The target, an HTH luxR-type domain-containing protein from Bacteroidia, presents a mostly helical site where charged side chains lie among hydrophobic ones. A binder must cover nonpolar surface while accommodating charges that are costly to remove from water. The binder here is a 125-residue nanobody, numbered sequentially along its chain rather than by an antibody scheme. All structures and outcomes are computed, and none rests on a binding measurement.

Target sequence: MKSTTDIQMSKIPGNSFNDIYTSYYKKSFFFAKSYVHNDLAAEDIASEALIKLWEKLKAEPVEEKYILPLLLTILKNKALDYLKHEEVKRSAFEVMVDWQQQELSIRMSALEACNPDEIFSEEVEKIISATLSTLSEQTRRAFILSRFENKSNKEIAEEMEISIKGVEYHISKALKVLRVTLKDYLPLFYFFFYY

Starting design: QVQLVETGGGLVQAGGSLRLSCAASGRTSDIKTIAWFRQAPGTEREFVALIYDDGTPKYADSVKGRFVISRDNDKNMAYLQMNSLKSEDTAIYYCGAIERYLLFRKVRASSFDYWGQGTQVTVSS

The predicted pose of the binder on its target:
């Protein structure tokens, strides 16, 4: 029983491209931007990754639990390819000073260490759940509504009967704690929470 | 190990109300999420509502505005107040629980580790 407020879902097997784009573009863009530091490159990487994800889902069934690891694998590889090309290009023209080269190398190493299957595991979800349990009730509620229920700060403020600045405070507080807890899973932090 | 028992099902006229209860026993201190699912004959279990241990609820679109989920952590109880019932609400209602918040994926029955045996709700026209 799908309500009339829900657009009739496509009868095509698997997810439609519009559903994939709506669900994942923002996360994909900010993930890519966190590593490539270039808006146009991040847009290209996000768009190409979603197209590739959609093509793979069309070609064969993929269990829902593997969709996010697959997407992050595609994003990781495209971002790494971009950064490797930037490293080669800048070395060939000697455009960068030493600290810029070291910083680029650090970003590439962080991506290379990313294991998408590990970071979307039930074990990591339990770690995040335990961390959220240490937050105050208001901070936890604001964060979950924002990052997992896709509510705007205005909607959250109305629901919790606090100011919009109060919502921003709670989300910032949660992000600070999660950044520390997820230090070994930074690709997950940038993909799900940093926007 | 956690056991869940549903009560409160029965026969009700369309437009009426019914309140389901889910009692949890055993190692309940780590339960983060309690949810209601329902299953009509020939269908898969359908998400109805969930509630986190801080009282934050989430509802399926089909019941939003008509159903209210609540939780009493001291009594290890969860409740589903069902108002404005329709014939489409006829199903076996199941209480489920897990020891984590549901963060990465859609709310699905396969995510829940503990289940009750279910309670029948029948809405007559």

At the start, the binder's CDR3 loop places Y101, L103 and F104 against a patch that includes target I128, L132 and F148, while its R100 and R108 pair with target glutamates. In CDR2, Y52 contacts target I144, and D54 and K58 form salt bridges with target R140 and E149. Each step is compared with the working design, the best one so far.

## Step 1: R108D

The R108D variant is predicted to bind more tightly than the starting design. This CDR3 position gives up a salt bridge with target E64, and the aspartate finds no lasting partner. Binder R100 gains a contact with target K126, but the contacts do not clearly explain the improvement. R108D is carried forward.

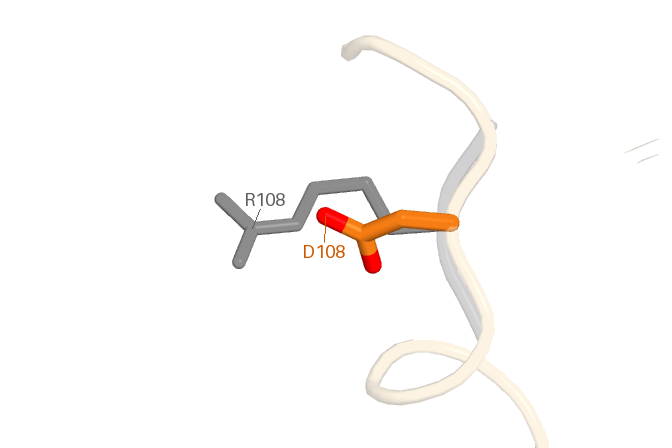
R108D, with the old binder laid onto the new pose, the old side chain gray and the new one orange; target residues, blue in close-ups, are too distant to appear here. The close-ups each come from a single predicted structure, whose polar contacts are dashed; the text goes by what most predictions agree on, which may be fewer bonds.

## Step 2: Y101A

With Y101A, predicted binding weakens sharply. The CDR3 tyrosine rests against target S129, L132 and R140, hydrogen bonding to R140 and, through its backbone, to S129. The alanine variant cannot be placed reliably, which suggests that a methyl group is too small to seat the loop. Y101 stays.

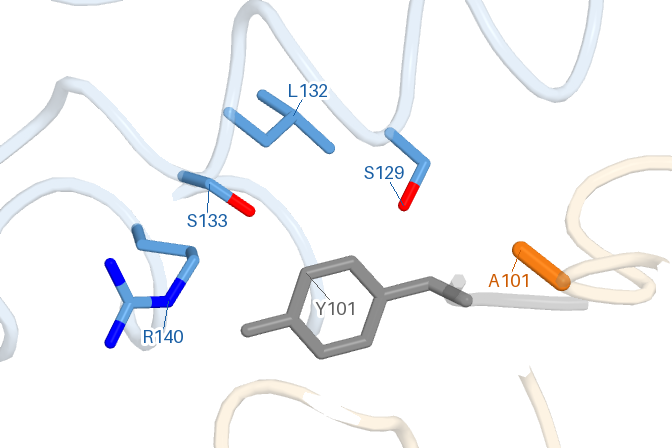
Y101A beside target S129, L132, S133 and R140.

## Step 3: R105E

The modeled complex suggests that R105E loosens binding relative to the working design. In CDR3, R105 lies against target E122 and E125, with a backbone hydrogen bond to the latter. Glutamate loses these contacts and only grazes target K65, plausibly because the acidic pair repels it. The mutation is dropped.

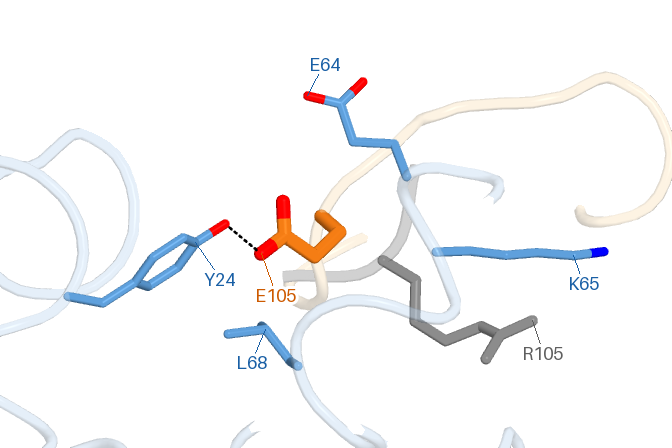
R105E, with the old binder laid onto the new pose, near target Y24, E64, K65 and L68.

## Step 4: Y101E, L103N, F104H

The variant carrying Y101E, L103N and F104H is predicted to bind far less tightly than the working design. Binder L103 and F104 both contact target I128 and F148, and F104 also reaches target F120 and F192. Polar replacements probably suit this greasy surface poorly, but no dependable complex emerges and their effects cannot be separated. None is kept.

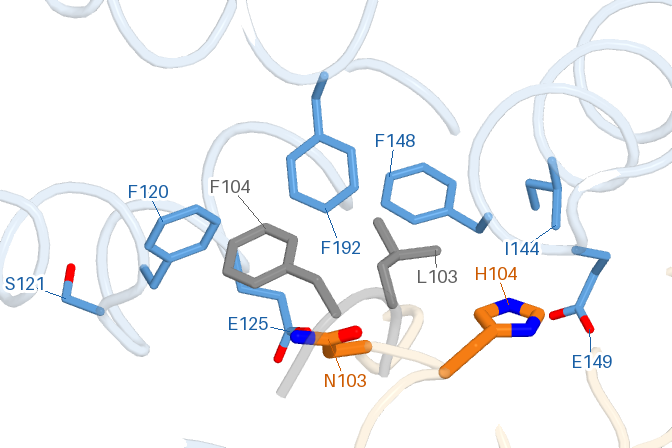
F104H and L103N, laid onto the earlier design's pose, near target F120, E125, F148 and F192.

## Step 5: D53W, K58G, R105G

With D53W, K58G and R105G, computed binding weakens. In the working design, CDR2 residues D53 and K58 only brush target R140 and E149, respectively, whereas R105 engages target E122 and E125. Losing the arginine is one plausible cause, although the variant's placement is uncertain and the CDR2 changes may contribute. The working design stands.

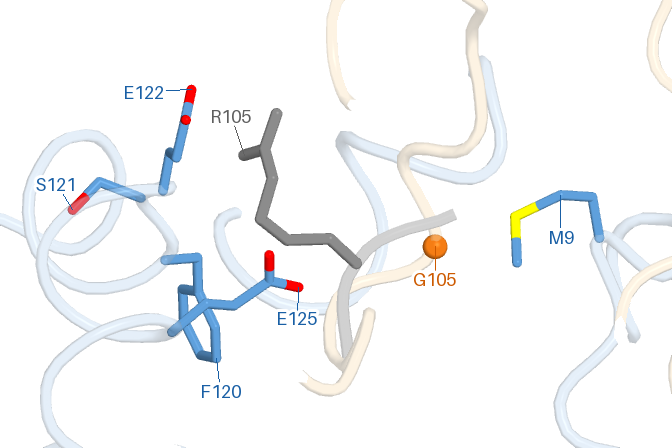
R105G near target F120, S121, E122 and E125.

## Step 6: Y52S, Y101F, L103F

Modeling suggests that Y52S, Y101F and L103F together loosen binding greatly. They remove a ring that skims target I144, delete the hydroxyl available to target R140, and enlarge the side chain facing target I128 and F148. Lost hydrogen bonding or crowding could be responsible, but there is no trustworthy structure to distinguish them. All three are discarded.

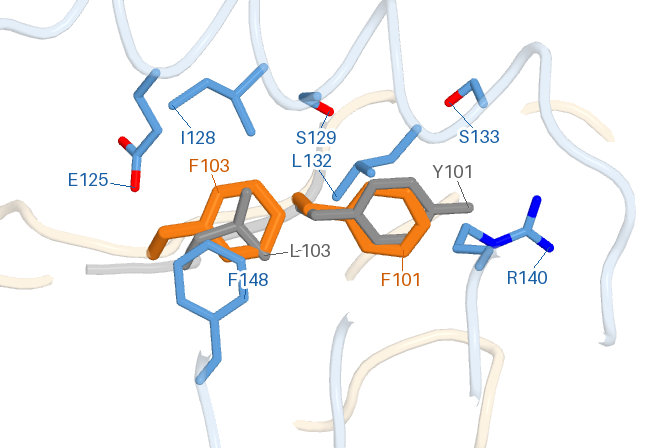
L103F and Y101F among target I128, S129, L132, R140 and F148.

## Step 7: F104R

The F104R variant is expected to bind much less tightly than the working design. The phenyl ring sits among target F120, I128, F148 and F192, and also touches target E125. Arginine yields no well-defined complex, likely because a charged group is a poor substitute in such nonpolar surroundings. F104 is retained.

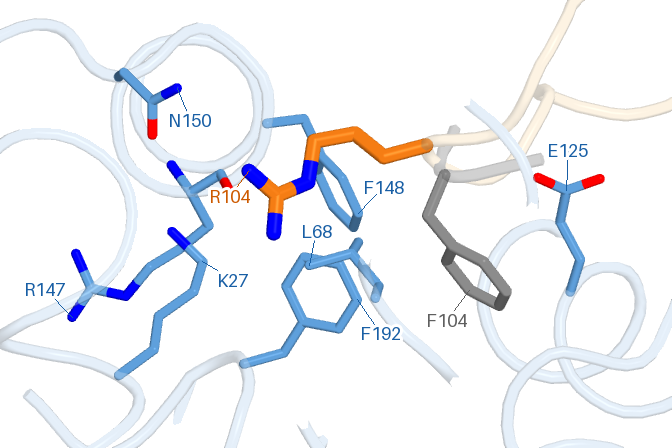
F104R, laid onto the earlier design's pose, near target E125, R147, F148 and F192.

## Step 8: Y101Q

With Y101Q, modeled binding falls steeply. Glutamine can form hydrogen bonds, but it lacks the broad ring that tyrosine lays against target S129, L132 and R140. The variant finds no convincing position, suggesting that polarity alone is insufficient here. The tyrosine remains.

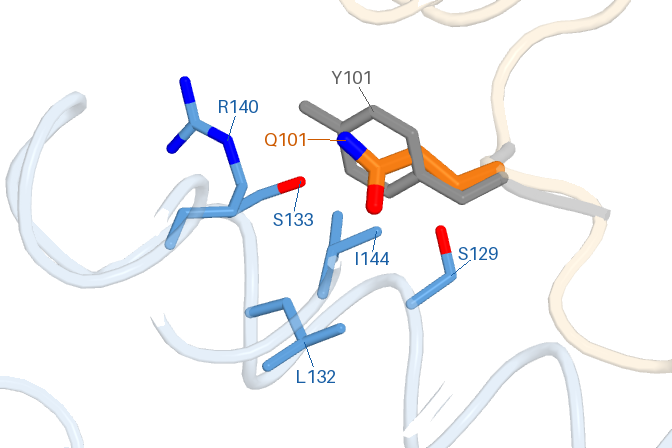
Y101Q beside target S129, L132, R140 and I144.

## Step 9: Y101K, L103I, F104Y

The prediction for Y101K, L103I and F104Y is much looser binding. Lysine replaces a ring with a positive charge near target R140, isoleucine changes the shape presented to target I128 and F148, and tyrosine adds a hydroxyl at the target's aromatic cluster. Any of these could interfere, and the new contacts are unresolved. The set is rejected.

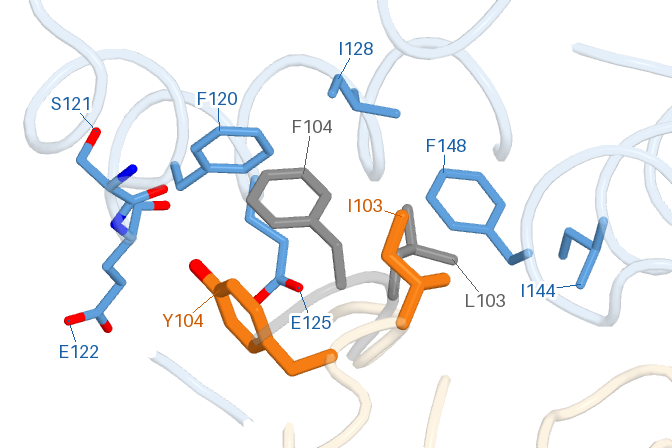
F104Y and L103I, laid onto the earlier design's pose, near target F120, E125, I128 and F148.

## Step 10: Y101E

The Y101E complex is predicted to be far weaker than that of the working design. Glutamate could in principle pair with target R140, yet no reliable arrangement appears. A complementary charge apparently cannot replace the ring's contacts with target S129 and L132. The working design is unchanged.

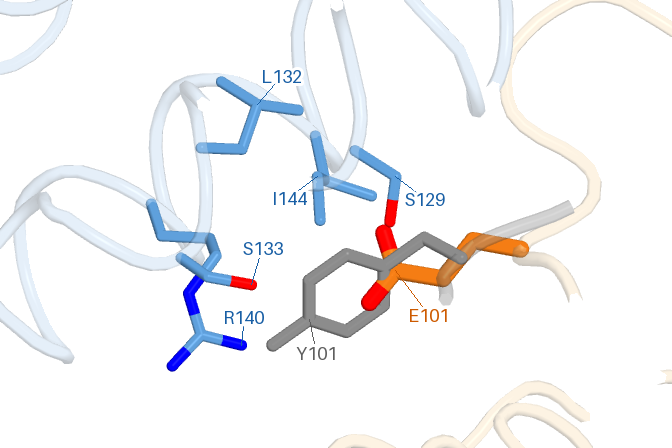
Y101E beside target S129, L132, R140 and I144.

## Step 11: D53F, D54E, Y101F

With D53F, D54E and Y101F, predicted binding weakens. Binder F53 makes fuller contact with target R140 than aspartate does, but E54 brings its negative charge close to target E137. Binder F101 keeps the backbone hydrogen bond to target S129 and touches target L132 and I144, while losing the contact and hydrogen bond with R140. Binder R100 also loses its contact with target K126.

Charge repulsion and the missing hydroxyl are both plausible costs. The complex remains defined, which suggests that a ring at position 101 preserves part of tyrosine's role. These mutations are not adopted.

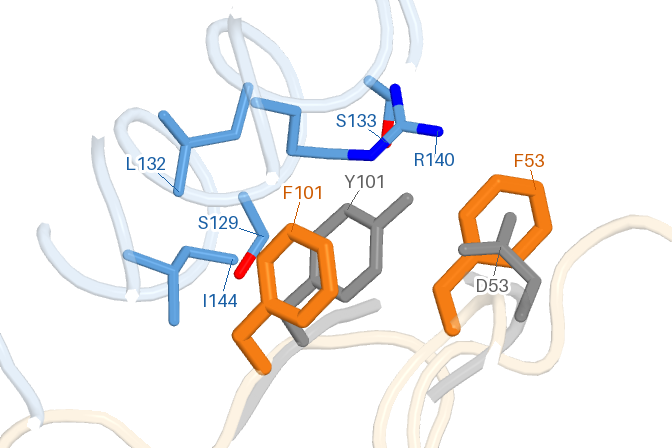
Y101F and D53F near target S129, L132, R140 and I144.

## Step 12: D54F, T56I, L102P

The modeled complex suggests that D54F, T56I and L102P tighten binding. In CDR2, D54 has only marginal contact with target E137, R140 and R141. Phenylalanine settles against all three and target I144, and adds a backbone hydrogen bond to R141. Binder T56 merely grazes target R141, whereas isoleucine lies against R141, I144 and L145. In CDR3, P102 has the same faint contact with target E125 as the leucine it replaces.

The larger nonpolar side chains probably help by covering hydrophobic residues and the aliphatic stems of charged ones. Proline may also stiffen CDR3, so no single mutation can be credited. All three enter the working design.

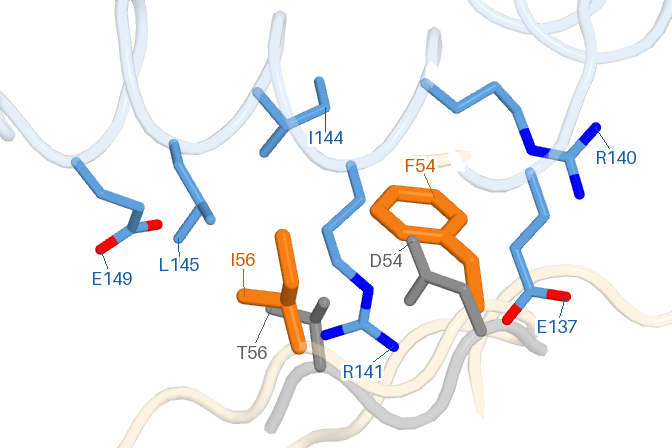
D54F and T56I with target E137, R140, R141, I144, L145 and E149.

## Step 13: I56L, Y101K, R105W

The variant with I56L, Y101K and R105W is computed to bind far less tightly than the working design. It reshapes the side chain on target R141, I144 and L145, removes the ring on target S129 and L132, and replaces an arginine that now hydrogen bonds to the backbone of target F120. Its own contacts cannot be assigned. The loss fits earlier results at position 101, though the other mutations may share in it, and none is kept.

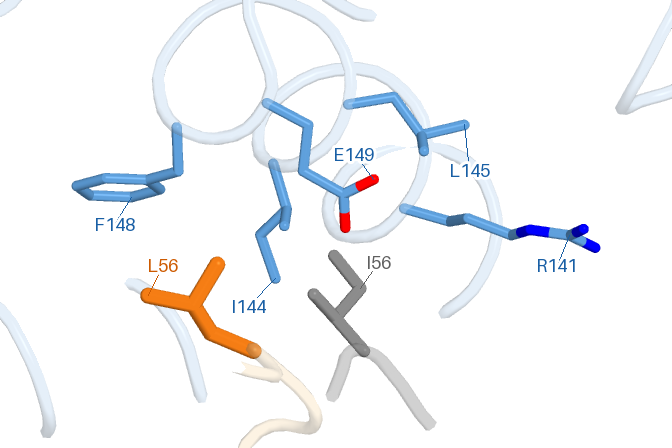
I56L near target R141, I144, L145, F148 and E149.

## Step 14: R100Y

With R100Y, predicted binding improves. The CDR3 arginine contacts target E122 and K126 and forms salt bridges with target E122 and E125. Tyrosine gives up both bridges and lies against target K126 and S129. Exposed ion pairs may be worth little here, and a neutral ring may suit the neighboring lysine better than another positive charge. R100Y is carried forward.

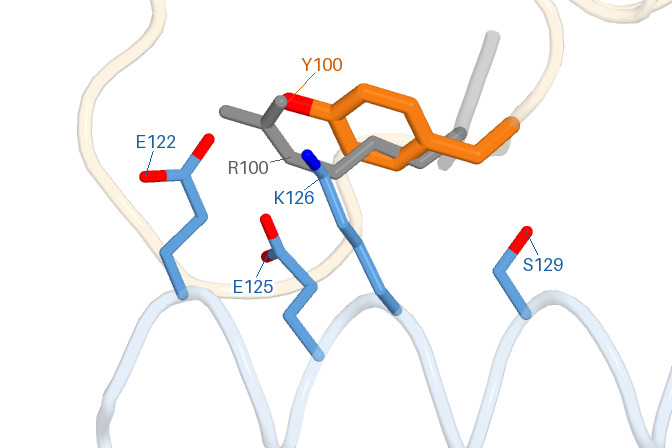
R100Y beside target E122, E125, K126 and S129.

## Step 15: Y52K, G55Y, F104V

Modeling indicates that Y52K, G55Y and F104V loosen binding severely. Binder Y52 and G55 only skim target I144 and R141, respectively, while F104 nestles among target F120, I128, F148 and F192. Valine is probably too small to span that cluster, but the variant has no credible placement, and added charge or bulk in CDR2 may also matter. The mutations are set aside.

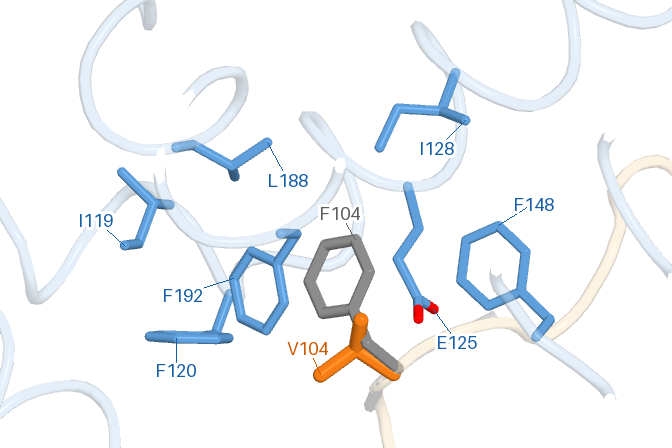
F104V among target F120, I128, F148, L188 and F192.

## What the predictions favor

The best design is the one from step 14, carrying D54F, T56I, R100Y, L102P and R108D. It is predicted to bind far better than the starting design, with moderate confidence in the modeled interface.

Final design: QVQLVETGGGLVQAGGSLRLSCAASGRTSDIKTIAWFRQAPGTEREFVALIYDFGIPKYADSVKGRFVISRDNDKNMAYLQMNSLKSEDTAIYYCGAIEYYPLFRKVDASSFDYWGQGTQVTVSS

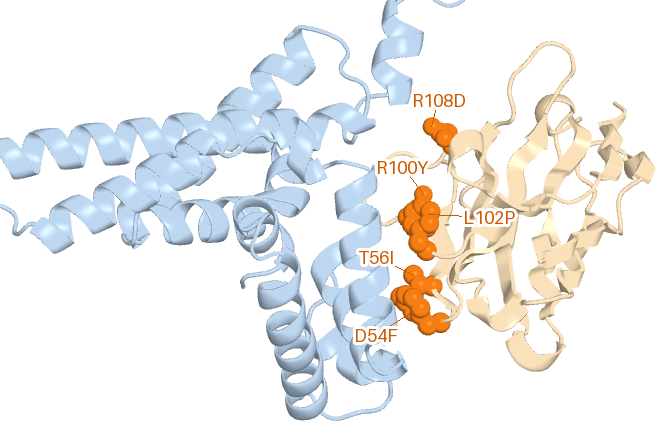
The whole final complex, with the target pale blue, the binder pale orange and side chains that differ from the start as orange spheres.

The predictions favor an interface built around CDR3, with tyrosine at binder position 101 against target S129 and R140, leucine at 103 on target I128, L132 and F148, and phenylalanine at 104 in the target's aromatic cluster. The case for L103 rests on its contacts and on combined mutations only. The backbone of binder residues 103 to 105 hydrogen bonds to target E125. Arginine is favored over glutamate at 105, beside target E122 and E125, while tyrosine is favored over arginine at 100, beside target K126.

In CDR2, the models favor nonpolar F54 and I56 over the target helix from E137 to L145, a gain seen together with P102. They disfavor small, charged or nonaromatic polar replacements for Y101, arginine at 104, and acidic side chains close to target glutamates. Salt bridges alone are a poor guide at this site, since predicted binding improves with mutations that remove them at binder positions 100 and 108.